Student: The target is a serine/threonine protein kinase from a Clostridiaceae bacterium. Its site consists mostly of helices and a loop, with acidic residues flanking a hydrophobic patch.

Target sequence: MESNDKITLLLPCKAEYVSVARLTASGVAARMGYDIDTVEDIKVAVSEVCSRIISVDGISAGDYEITYEVFADRLAITFASNSERADCLFKNDEDGLGMSIINAFMDEVEFCPEDHILSMTKYIEEKS

Starting minibinder, 64 residues: SKKKRKRMEVIEKLRRLLKKYDLAKSYNEQIAKLYSDSSKAKRDAVVFLRSKLDAKMAIVKALQ

A model of the two together, with the target as the first chain:
């Protein structure tokens, strides 16, 4: 059980395409069996990261990539950019608000794992 | 729960930032109606308050 499905989006850094990232998250999470509250939680986190990427000077001239990895017990979402400014994503995050939002809606968050901007994970709950 | 606690911390950050822009009084009654012990209600509160902060910041940036 080492294989996992991947869905990858390459998006322009424009606010109008955040809805595509949200709809993709919704479709993937719904097929995996997350309940509607959890699907909405995941969508909030996706929107927050996308908004940060779009707002960071130096990244906005390029594209960014979102990878949705489907595992048996979780959904992992990874954001990547080949911009040299990617490590600045949360430097001007007022009061740490963006990171706090992502942490409040996802189960695990890893900022700047090697060649990625951010990776975040939501586990599938087994009870009730 | 951890989820409720984390979301409450986000709500408090949002209230502080809105107060910085003199908006907290405008939304105190709406915030009170959104407050509850459920994780869903706290998600709704975060979304609402974030939306109001973003709208204000867009205006501030346009004037600067």
């Amino acid at each position: 059980m080492e294989s996992n499905d991947k869905i990858t989006l390459l998006l322009p850094c424009k606010a109008e395409y955040v809805s595509v990232a949200r709809l993709t998250a919704s479709g993937v999470a719904a097929r995996m069996g997350y309940d509607i509250d959890t699907v909405e939680d995941i969508k909030v986190a996706v929107s927050e990261v996308c908004s940060r990427i779009i707002s960071v000077d130096g990244i906005s001239a390029g594209d960014y990539e979102i990878t949705y990895e489907v595992f048996a017990d979780r959904l992992a979402i990874t954001f990547a950019s080949n911009s040299e400014r990617a490590d600045c994503l949360f430097k001007n995050d007022e009061d740490g608000l963006g990171m706090s939002i992502i942490n409040a809606f996802m189960d695990e968050v890893e900022f700047c794992p090697e060649d990625h901007i951010l990776s975040m994970t939501k586990y599938i709950e087994e009870k009730s | 729960s951890k989820k409720k606690r984390k979301r409450m911390e986000v709500i408090e950050k949002l209230r502080r930032l809105l107060k910085k822009y003199d908006l907290a009084k405008s939304y105190n009654e709406q915030i009170a109606k959104l407050y509850s012990d459920s994780s869903k209600a706290k998600r709704d509160a975060v979304v609402f308050l974030r939306s109001k902060l973003d709208a204000k910041m867009a205006i501030v940036k346009a004037l600067q």

Tutor: All structures and binding effects here are predicted by computation, not measured in a laboratory. Substitutions are always in the binder, and each mutant is compared with the baseline, the best design so far.

Student: The first mutant has K6E, R50E and L53A. K6 in helix 1 rests on target A104. In helix 3, R50 forms a salt bridge with target E48 and lies against target L97, which L53 grazes. What happens?

Tutor: It is expected to be a much weaker binder, and has no reliable bound pose. Adding carboxylates near an acidic site probably causes repulsion, especially opposite E48, but the three effects cannot be separated.

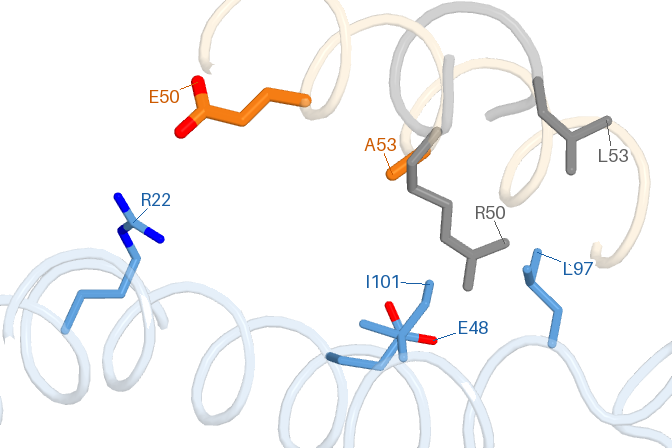
R50E and L53A are laid onto the baseline pose near target R22, E48, L97 and I101, with old side chains gray, new ones orange and target residues blue. Throughout, dashed lines are the polar contacts of just the one model drawn; some don't hold up in repeat predictions, and the text doesn't count them.

Student: What about K6N, K13R and V46I? K6 meets target A104, K13 in helix 1 hydrogen-bonds to target S100 and the D95 backbone, and V46 in helix 3 touches target F105.

Tutor: The expectation is a weaker binder. Its placement is too uncertain to read contacts from. Even conservative substitutions may disturb a close fit, though none is individually implicated.

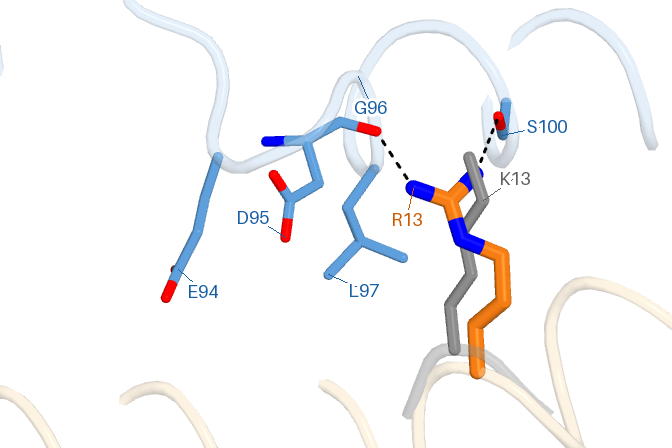
K13R is shown with target E94, D95, G96, L97 and S100.

Student: And M57I alone? M57, in helix 3, has no consistent contact with the target.

Tutor: This mutant is expected to be a weaker binder. I57 makes no lasting contact either, while binder R50 now lies near the like-charged target R52. That may be unfavorable, but the link to the substitution is unclear.

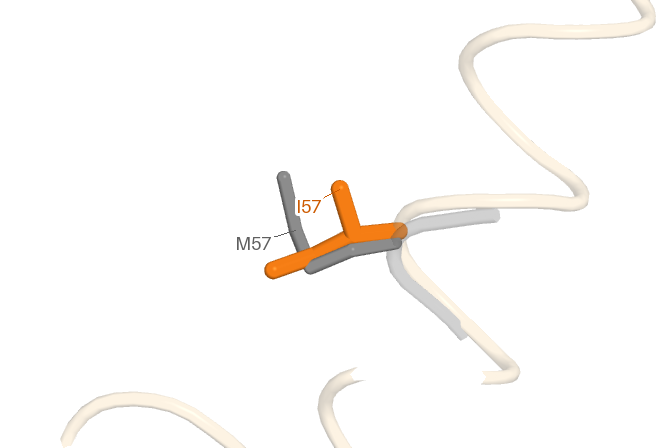
M57I is shown with no target residue close enough to draw.

Student: R16 in helix 1 forms a salt bridge with target D95. How does R16E fare?

Tutor: It is expected to be a weaker binder, with no dependable pose. The glutamate probably repels D95.

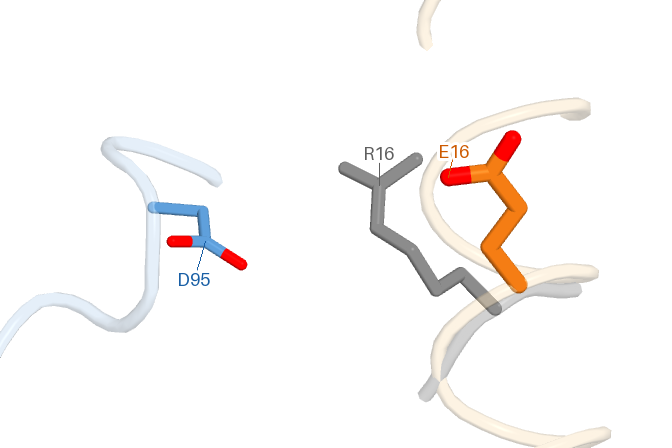
R16E is shown beside target D95.

Student: Take K3M, K6Q and K13R, all in helix 1. K3 pairs with target D41 and sits near target K122, K6 touches target A104, and K13 hydrogen-bonds to target D95 and S100.

Tutor: A much weaker binder is expected, and no convincing pose emerges. Losing two positive charges may reduce attraction to the site. Both mutants with K13R also replace K6, so the arginine's own effect is unknown.

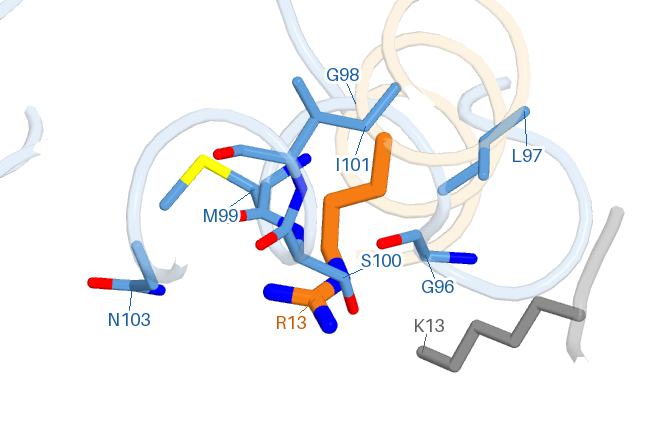
K13R is laid onto the baseline pose near target residues including L97, S100, I101 and N103.

Student: What of R16K, K25E and Q30H? R16 pairs with target D95, while K25 and Q30, in helix 2, have no regular target partner.

Tutor: This is expected to be a much stronger binder, and it becomes the baseline with all three substitutions. K16 keeps the salt bridge. Binder Y21 now lies against target E94 and hydrogen-bonds to it, and binder V47 meets target V44, while binder V46 leaves target F105. The helix 2 substitutions may adjust how the helices sit, but this mutant isolates no cause.

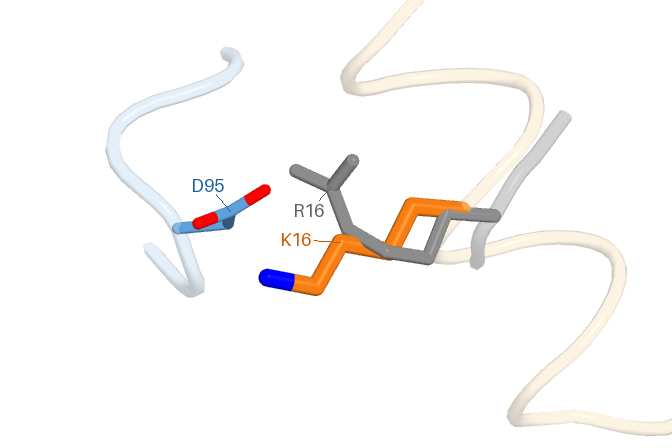
R16K is shown beside target D95.

Student: S26 in helix 2 makes no sustained target contact. What does S26E do?

Tutor: Predicted binding is about the same, so the baseline stays. E26 also remains off the interface, which probably explains why its charge is tolerated.

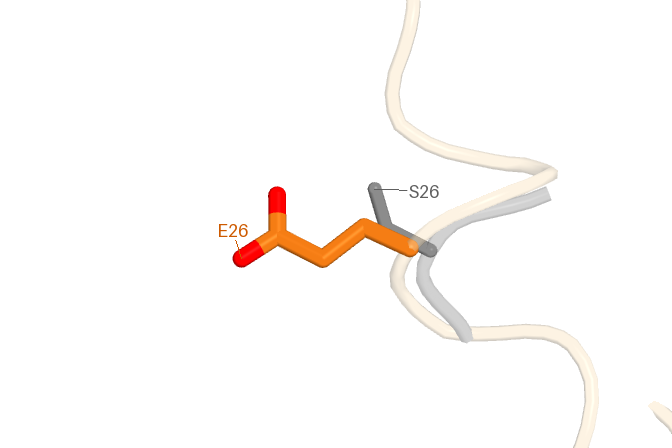
S26E is shown with no target residue in drawing range.

Student: And L18E? L18, in helix 1, has no consistent target contact either.

Tutor: The mutant is expected to be a much weaker binder, and it cannot be placed with confidence. Interface contacts do not explain this. L18 may help hold the binder's own helices together, a role that suits a charged side chain poorly.

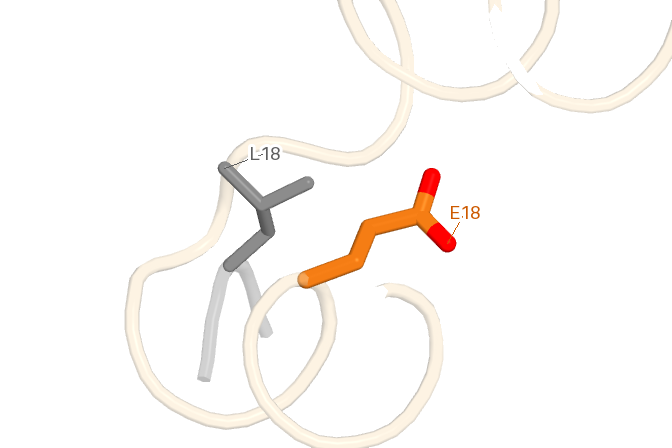
L18E is laid onto the baseline pose, with no target residue close enough to draw.

Student: Suppose K4R, S26E and M57I come together. K4 in helix 1 and S26 have no regular target partner, but in this baseline M57 rests against target E94.

Tutor: Expected binding hardly changes, and none is carried forward. R4 and E26 stay off the interface, and I57 only brushes E94. The earlier cost of M57I is not apparent, perhaps because the baseline or the accompanying substitutions differ.

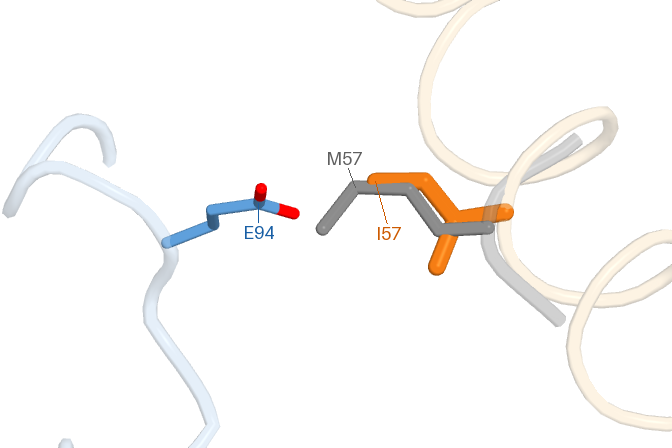
M57I is shown beside target E94.

Student: R50 pairs with target E48, lies against target L97 and sits near target R52. What follows from R50G?

Tutor: A much weaker binder is expected. G50 merely grazes target L97 and I101, the salt bridge is gone, and binder M57 loses target E94. Arginine's charge pairing and long aliphatic stem apparently outweigh any repulsion from R52. Glycine may also loosen helix 3.

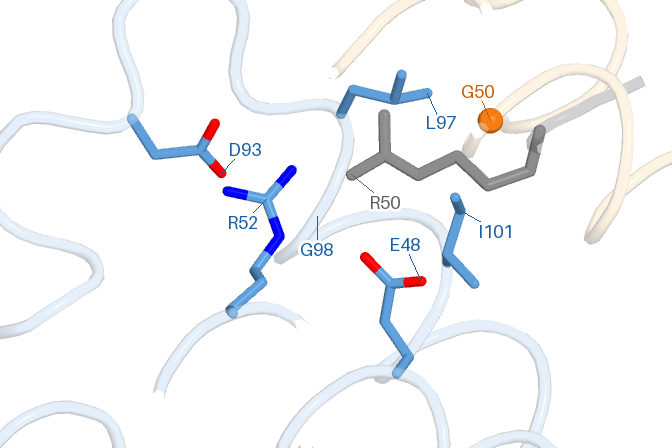
R50G is shown with target E48, R52, D93, L97, G98 and I101.

Student: How about K42F? K42, in helix 3, has no lasting contact with the target.

Tutor: It is expected to be a stronger binder, and F42 joins the baseline. The new ring lies against target F105, probably covering exposed hydrophobic surface. Binder V46 regains F105, and binder K6 hydrogen-bonds to the target D107 backbone, although binder R7 loses its contacts with target D41 and F105.

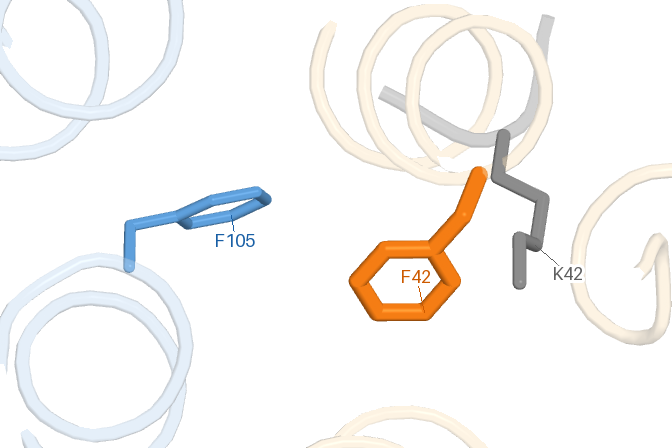
K42F is shown beside target F105.

Student: Consider K6T, L17K and F42L. K6 hydrogen-bonds to the backbone of target N103 and D107 and touches N103 and A104. L17 in helix 1 lies against target E94, D95 and L97, and F42 against target F105.

Tutor: This one is expected to be a much weaker binder. T6 keeps A104 but loses the hydrogen bonds, and L42 no longer holds F105. K17 still touches D95 and L97 and adds a salt bridge to D95. Binder R7 regains target D41 and F105, while binder E9 loses target S100. The new salt bridges seem not to repay the losses, though no single substitution can be blamed.

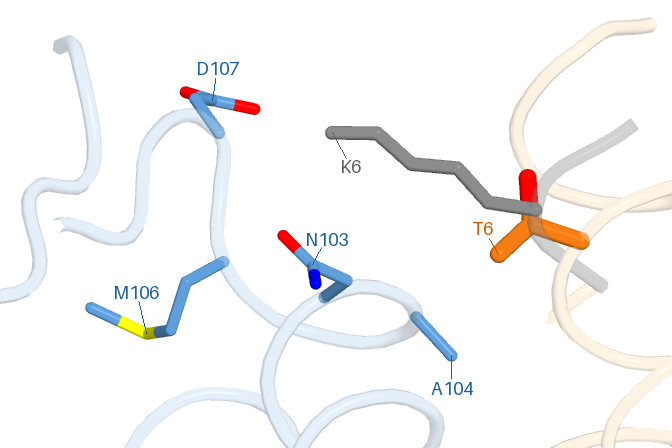
K6T is shown with target N103, A104, M106 and D107.

Student: K16 forms a salt bridge with target D95. What happens with K16S?

Tutor: Binding is expected to be about equal, and the baseline keeps K16. S16 only skims D95, so this salt bridge appears dispensable. That suggests R16E suffers from adding a negative charge more than from removing a positive one.

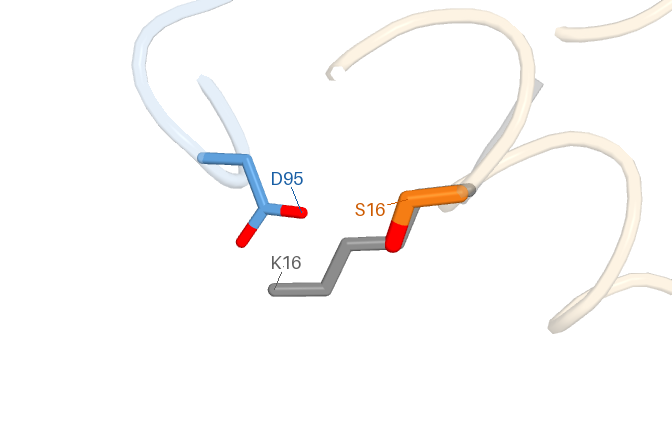
K16S is shown beside target D95.

Student: And K4R, L18I and D22G? K4 and L18 are in helix 1 and D22 is in the following loop, all without regular target contacts.

Tutor: The prediction is essentially unchanged, so the baseline stands. None of the new residues engages the target. Unlike glutamate, isoleucine keeps position 18 hydrophobic, which fits a role in the binder's own fold.

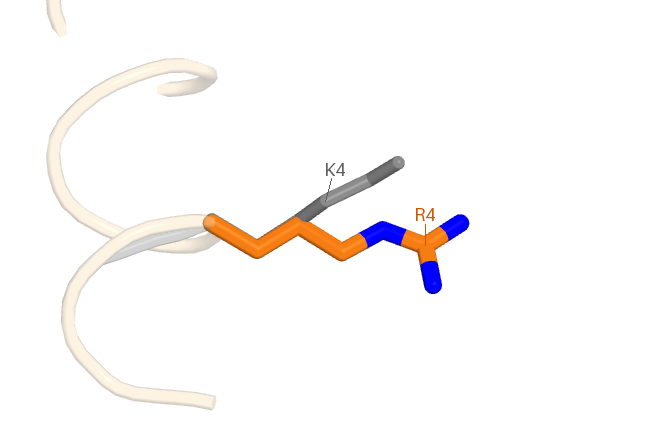
K4R is shown with no target residue near enough to draw.

Student: K40 in helix 3 just brushes target D37. What about K40H?

Tutor: It is expected to be a comparable binder and is not kept. H40 touches D37 just as lightly, so this contact probably contributes little.

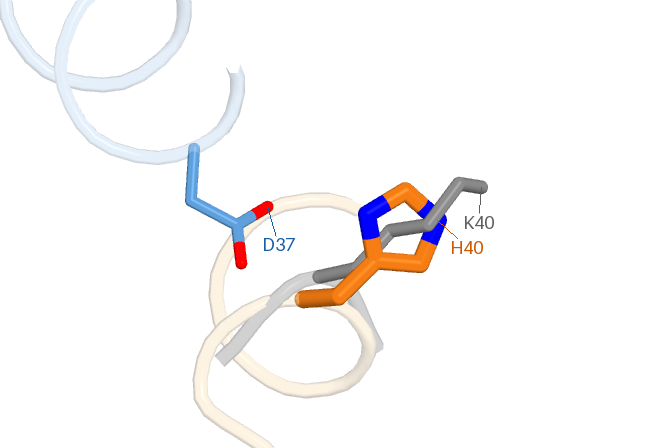
K40H is shown beside target D37.

Student: V10 in helix 1 sits against target S100 and I101. How does V10Y do?

Tutor: Expect a much weaker binder. Y10 touches both and also reaches target L97, but binder E9 and K13 lose their hydrogen bonds to S100. The bulky ring probably crowds a space that suits valine and displaces its polar neighbors.

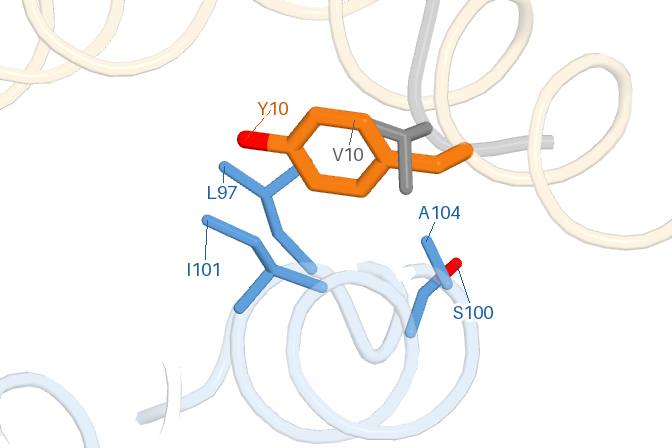
V10Y is shown with target L97, S100, I101 and A104.

Student: What does S38D do? S38, in the loop before helix 3, has no persistent target contact.

Tutor: Predicted binding stays about level, and S38 remains. D38 makes no lasting contact either, so its charge is probably too far from the acidic site to matter.

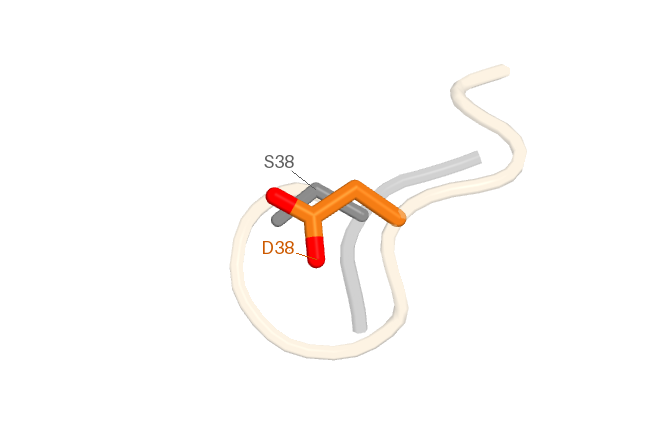
S38D is shown with no target residue in drawing range.

Student: K16 pairs with target D95. What if K16R restores the starting residue?

Tutor: The mutant is expected to be a similar binder, so the baseline holds. R16 makes the same salt bridge. Since the two residues look interchangeable here, the earlier gain probably owes more to K25E, Q30H or both than to R16K.

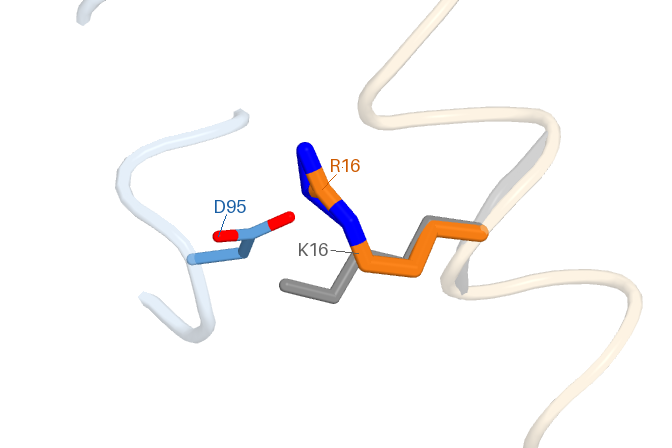
K16R is shown beside target D95.

Student: Which design comes out best overall?

Tutor: The one carrying R16K, K25E, Q30H and K42F. It is expected to be a much stronger binder than the start, and its interface is predicted with confidence.

Its sequence: SKKKRKRMEVIEKLRKLLKKYDLAESYNEHIAKLYSDSSKAFRDAVVFLRSKLDAKMAIVKALQ

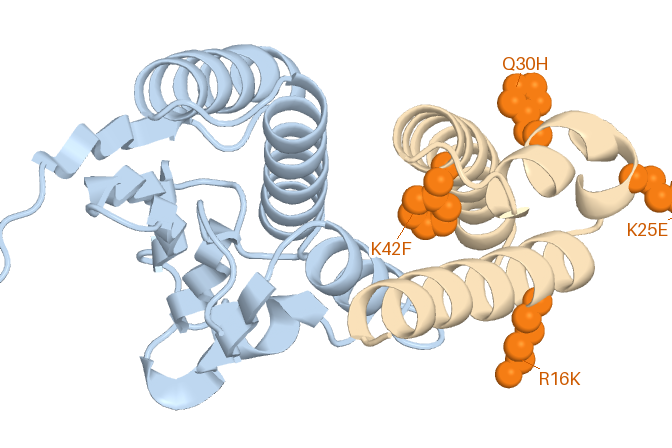
The whole final complex is shown with the target pale blue, the binder pale orange and the side chains that differ from the start as orange spheres.

Student: So what does this target want from a binder?

Tutor: The predictions favor hydrophobic side chains from helices 1 and 3 over the target's L97, I101 and F105. That means a compact valine at binder position 10 and an aromatic ring at 42, with L14, L17 and V46 completing the modelled patch.

Around it, they favor long, positive side chains. Binder R50, opposite target E48, has the clearest support. Binder R43 pairs with target D37 and D41, and binder K20 with target E94, though neither is varied. Binder K6 and K13 hydrogen-bond to the target backbone and look worth keeping, but they are only replaced alongside other residues. Position 16 accepts lysine, arginine or serine. Away from the interface, the predictions favor keeping E25 and H30 together, and a hydrophobic residue at 18.

They disfavor negative charge facing the target's acidic residues, glycine at 50, a bulky ring at 10 and glutamate at 18.